Engineer: The target is fumarate hydratase, with this sequence: MKFSESEIQPLWDEVARIIGDGVIQMRHRGEPLSADALIGYLDEQLACATGVQRRIMLGAAINMLKADRRC

The starting minibinder is: EESKEEAKELFKALDNGSPVEMFKAALAYVLYQLEATHDPEVIENNKEWWKFVFEELMEVASPKEKKELEKLAEMGDKEIEEIIEEKKAQ

Analyst: All structures and binding effects here come from model predictions, and none is an experimental finding.

Engineer: What does L10F/L14V/E56N do to the binder?

Analyst: The starting design has no reliable placement on the target, so the old residues have no contacts to cite. Predicted affinity is about the same, and the mutant is equally unplaced.

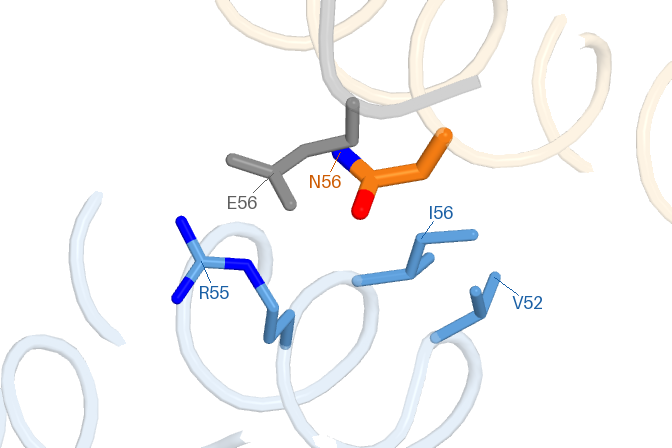
E56N near target V52, R55 and I56, with the old side chain gray, the new one orange and target residues blue. The close-ups each come from a single predicted structure, whose polar contacts are dashed; the text counts only contacts that most of the models share.

Engineer: What about K24I, in the binder's second helix?

Analyst: Computed binding holds level. The isoleucine finds no lasting partner on the target.

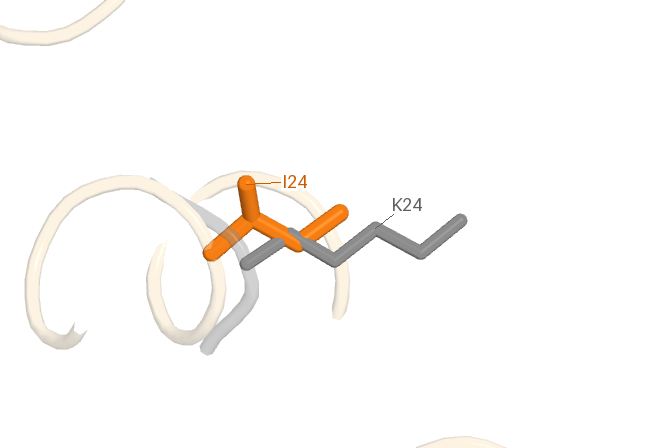
K24I, with no target residue near enough to draw.

Engineer: And F52W, in the third helix?

Analyst: It ties with the parent sequence in the prediction. The larger ring leaves the binding mode unresolved.

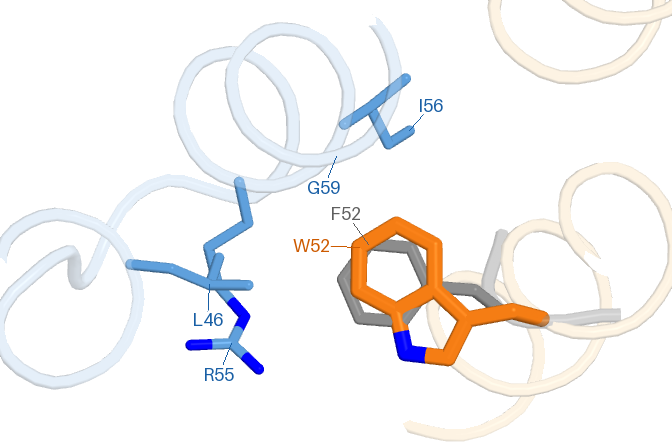
F52W near target L46, R55, I56 and G59.

Engineer: How does A36K fare, back in the second helix?

Analyst: Predicted affinity hardly moves, and the added positive charge brings no defined placement.

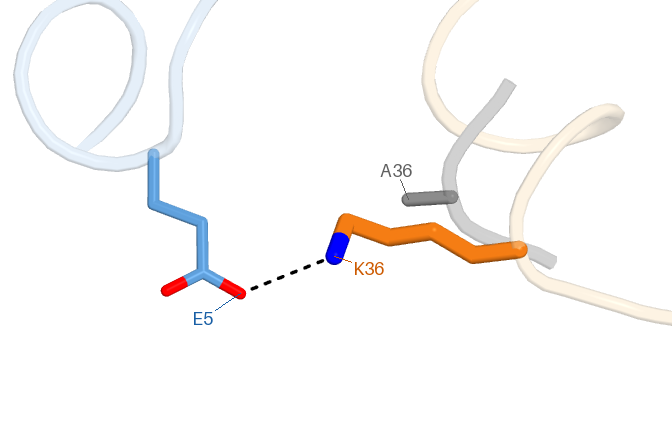
A36K near target E5.

Engineer: What if F52W is paired with a first-helix mutation, as E2F/F52W?

Analyst: The prediction is again level, with the docking still uncertain.

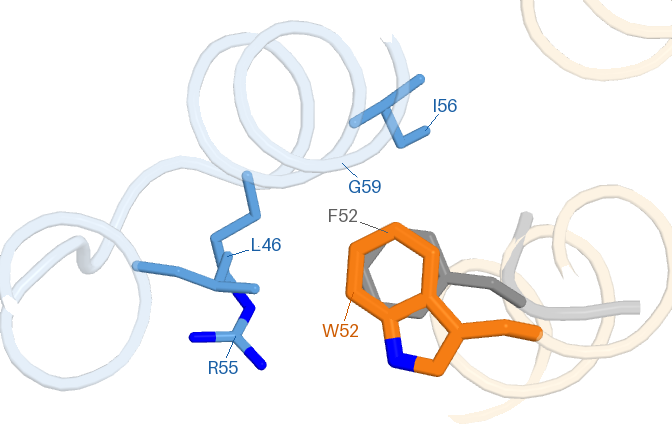
F52W with target L46, R55, I56 and G59.

Engineer: What about F52A/L57H/E79W, across the third and fourth helices?

Analyst: It scores below the parent sequence in the prediction. Neither docks convincingly, so contacts cannot explain the drop. The starting design remains the parent sequence.

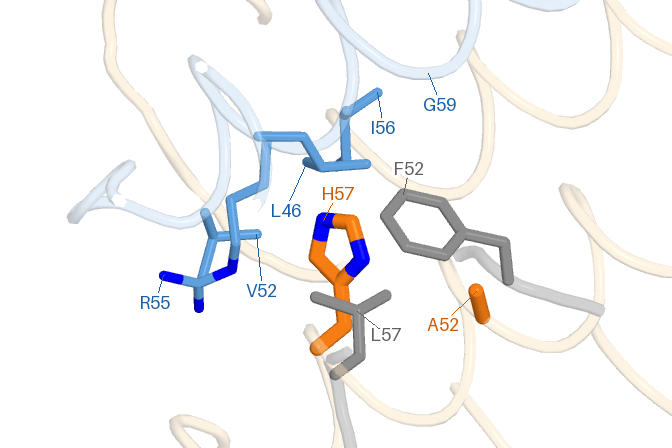
L57H and F52A near target L46, V52, R55, I56 and G59.

Engineer: Y29M/Y32N/W49Y replaces aromatics in the second and third helices. What happens?

Analyst: It comes out far ahead in the prediction and becomes the parent sequence, now with a defined interface. Binder M29 rests against target L11, W12 and A60. Binder Y49 lies over target G59 and A60 and hydrogen-bonds to the backbone of I56, while binder N32 has no consistent partner. Flexible methionine may fit the hydrophobic patch better, and the target's small glycine and alanine leave room for a flat ring. No single mutation can take the credit, though.

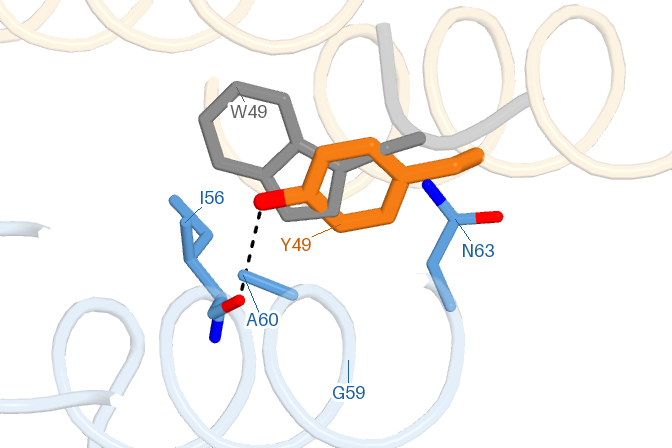
W49Y with target I56, G59, A60 and N63.

Engineer: Binder M22 touches target Q53. What does M22Y do?

Analyst: Computed binding is essentially unchanged. The tyrosine reaches target L11, I56 and M57 as well as Q53, but the broader contact earns nothing, so M22 stays.

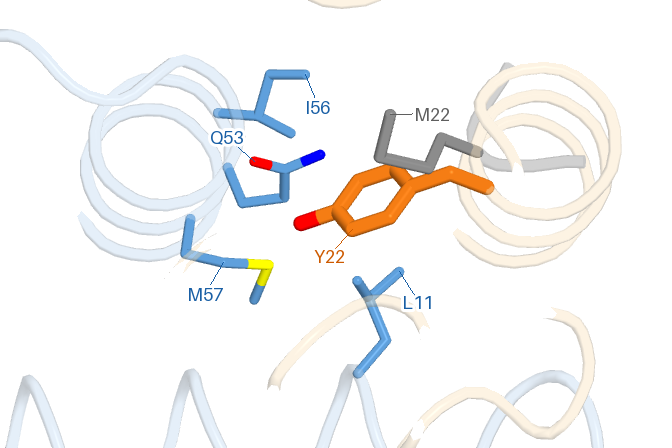
M22Y with target L11, Q53, I56 and M57.

Engineer: And F11T/N46K/Y49T? Binder F11 grazes target E14, N46 hydrogen-bonds to target N63, and Y49 covers target G59 and A60.

Analyst: Predicted affinity is far lower, and the docking becomes unreliable. Threonine is probably too short to replace the tyrosine's packing and backbone bond, and lysine may not suit N63. Losing F11 could also disturb the binder's fold.

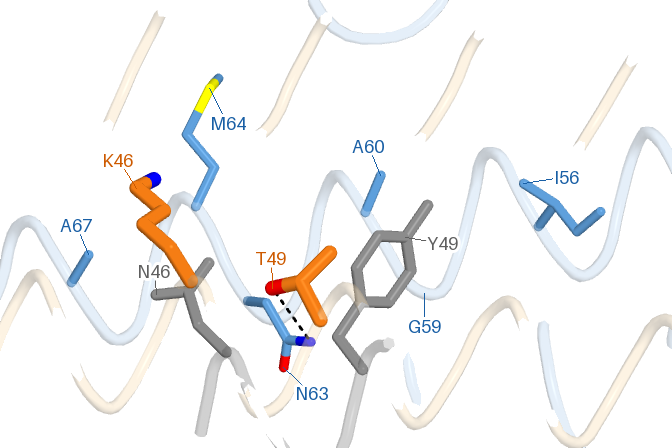
Y49T and N46K near target I56, G59, A60, N63, M64 and A67.

Engineer: What about M29F/F52Y/L57A? Binder M29 sits on target L11, W12 and A60, F52 on target R55, and L57 on target I56.

Analyst: It falls far behind in the prediction, with no dependable placement. Position 29 may reject rigid rings, since the tyrosine designs also lack one, but the other mutations could be responsible.

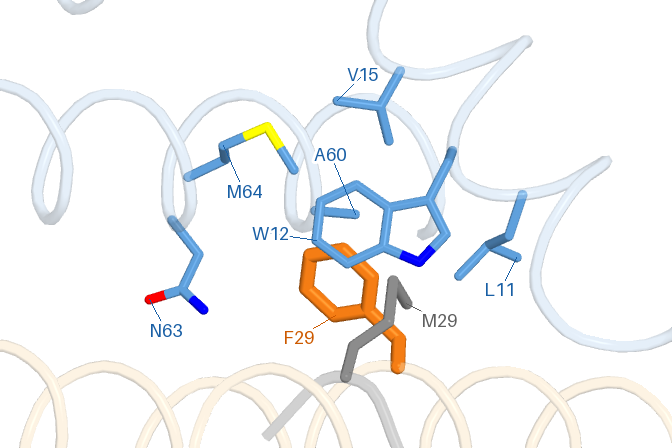
M29F near target L11, W12, V15, A60, N63 and M64.

Engineer: With binder F52 leaning on target R55, what does F52W do in this parent sequence?

Analyst: Computed binding goes up, and the mutation is kept. The tryptophan spreads across target L46, R55, I56 and G59, probably burying more nonpolar surface. Its earlier lack of effect suggests that it helps only once the binder is seated.

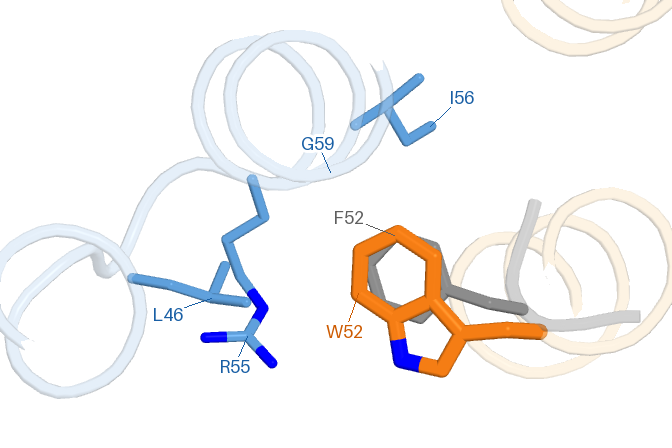
F52W alongside target L46, R55, I56 and G59.

Engineer: Binder A13 has no regular contact with the target. What about A13N?

Analyst: The prediction is level, and the asparagine makes no lasting contact either.

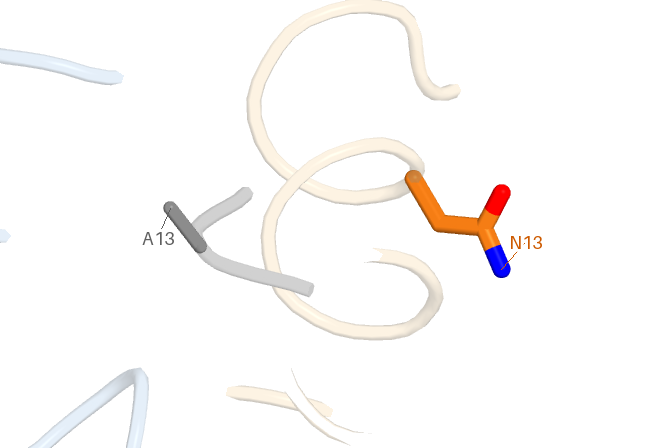
A13N, with the old binder overlaid on the new pose and no target residue near enough to draw.

Engineer: And K12M/N46L/L57H? Binder K12 has no stable target partner, N46 bonds to target N63, and L57 touches target I56.

Analyst: Computed binding goes down sharply, and the placement is lost. Leucine's side chain cannot hydrogen-bond to N63, and histidine brings polarity to a hydrophobic contact. Either could matter.

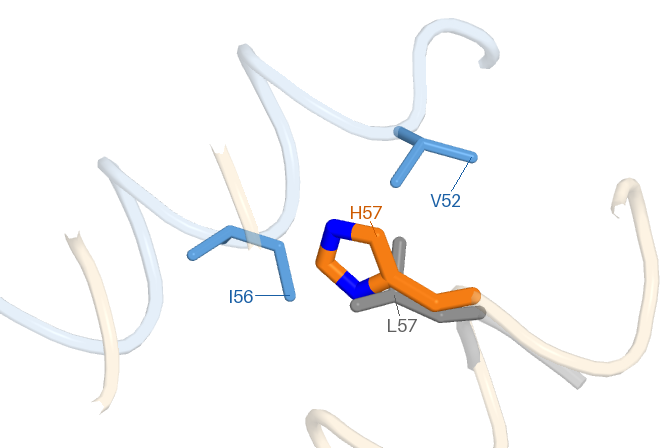
L57H near target V52 and I56.

Engineer: What does L57V alone do to that contact with target I56?

Analyst: Predicted affinity is about the same. Valine only brushes target V52 and I56, and binder V42 loses target A67. A smaller aliphatic residue seems tolerable, but L57 stays.

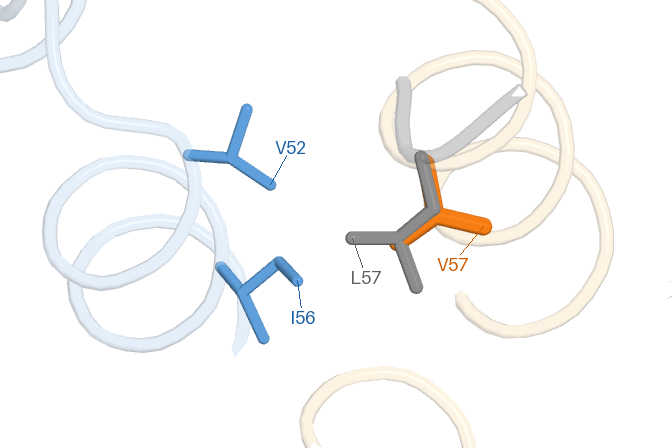
L57V with target V52 and I56.

Engineer: Binder D39, in a loop, forms a salt bridge with target R70. What about D39N?

Analyst: It draws level in the prediction. The bridge disappears, as do the contacts of binder V42 with target A67 and binder M75 with target M1. This charge pair appears dispensable, perhaps because water competes for it.

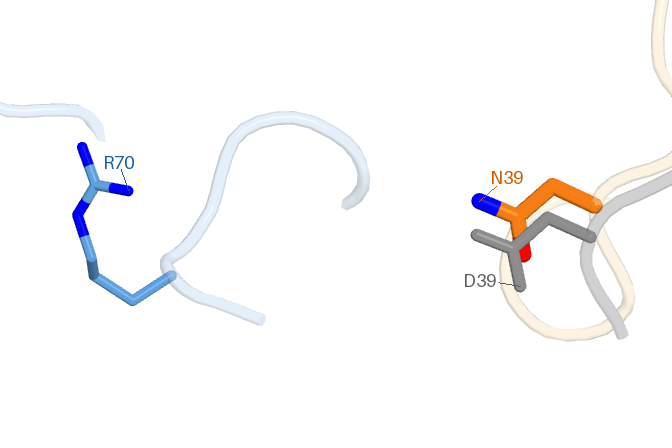
D39N near target R70.

Engineer: And D15E/N45L? Binder D15 has no steady partner, and N45 skims target N63 and K66.

Analyst: Computed binding barely shifts. Binder L45 settles against target K66 and A67, and E15 just reaches target Q53, but neither is carried forward.

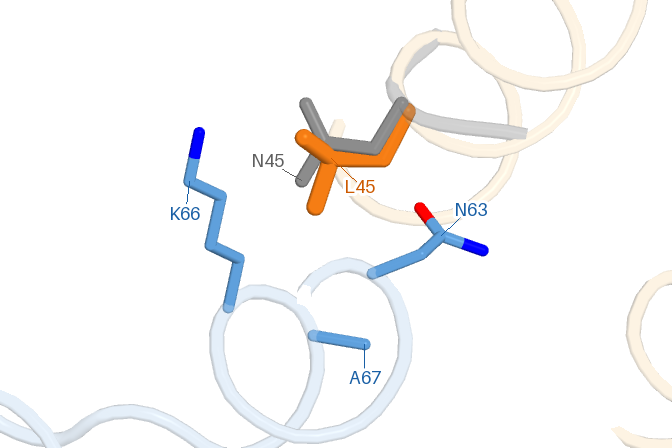
N45L with target N63, K66 and A67.

Engineer: What about K24I/V53A? Binder K24 lightly touches target F3, and V53 presses on target I56.

Analyst: It scores above the parent sequence in the prediction and replaces it. Binder I24 now packs against target F3, while A53 only grazes target I56. Binder G17 gains a backbone hydrogen bond to target Q53, and binder M22 trades target V52 for M57. Binder V42 loses target A67, and binder W52 loses target R55. Isoleucine plausibly suits the phenyl ring, and alanine may let the helices resettle, but their effects are not separated here.

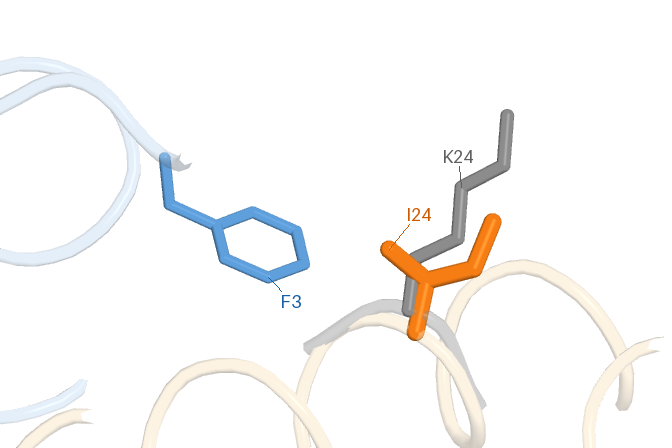
K24I with target F3.

Engineer: How does L14V/D15E/N46D fare? Binder L14 contacts target P10, L11, E14 and M57, D15 brushes target Q53, and N46 bonds to target N63.

Analyst: Predicted affinity is lower. Binder V14 no longer reaches target P10, while E15 and D46 keep the old contacts. Binder V42 regains target A67, and N45 loses target K66. The shortened side chain at 14 is a plausible cause, though unproven.

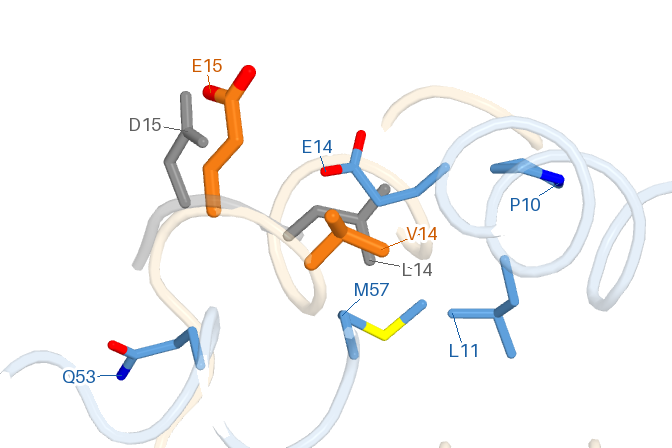
L14V and D15E with target P10, L11, E14, Q53 and M57.

Engineer: And E2F/N45L/N46D? Binder E2 has no consistent partner, N45 rests on target K66, and N46 bonds to target N63.

Analyst: Computed binding is about even, so the parent sequence stays. Binder D46 keeps the bond, L45 adds target A67, and F2 grazes target M1. Binder K4 picks up target K2, F3 and E7, but binder I24, V60 and E79 lose target F3, V52 and M1, respectively. The gains and losses may cancel.

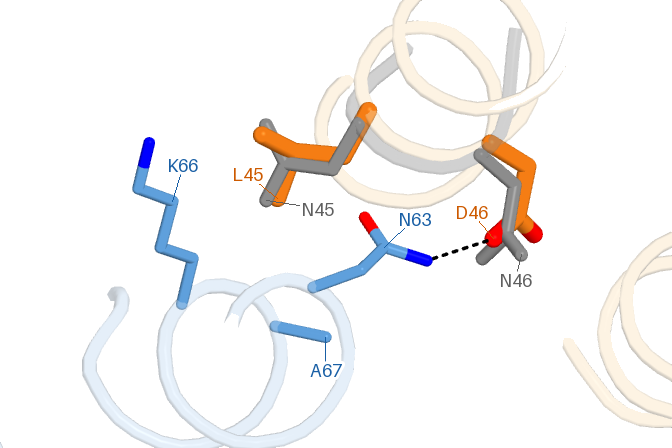
N45L and N46D with target N63, K66 and A67.

Engineer: Which design is best overall?

Analyst: The one carrying K24I/Y29M/Y32N/W49Y/F52W/V53A, which comes out far ahead of the start in the prediction and has a confidently modelled interface: EESKEEAKELFKALDNGSPVEMFIAALAMVLNQLEATHDPEVIENNKEYWKWAFEELMEVASPKEKKELEKLAEMGDKEIEEIIEEKKAQ

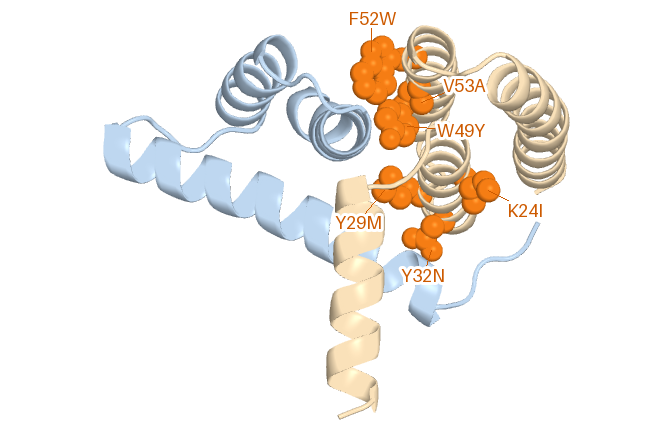
The final complex, with the target pale blue, the binder pale orange and side chains that differ from the start as orange spheres.

Engineer: So what does this target want from a binder?

Analyst: The predictions favor hydrophobic coverage of its helices, with a few well-placed hydrogen bonds. On one side, they favor a flexible methionine at binder 29 against target L11, W12, M57 and A60, leucine at 14 reaching target P10, and isoleucine at 24 against target F3. In the final model, the small polar N32 of the binder also touches target I8 and hydrogen-bonds to target W12.

On the other side, they favor tyrosine at binder 49, lying over target G59 and A60 and bonding to the I56 backbone, and tryptophan at 52 against target L46, I56 and G59. Binder 46 suits asparagine or aspartate, either of which bonds to target N63. Binder 57 suits leucine or valine near target V52 and I56, and alanine at 53 accompanies I24 in the best design.

The predictions argue against a ring at binder 29, threonine at 49, lysine or leucine at 46, histidine or alanine at 57, and valine at 14, although all of that evidence comes from combined mutations. Extra contact at binder 22 or 45 brings no predicted gain, so more contact alone is a poor guide.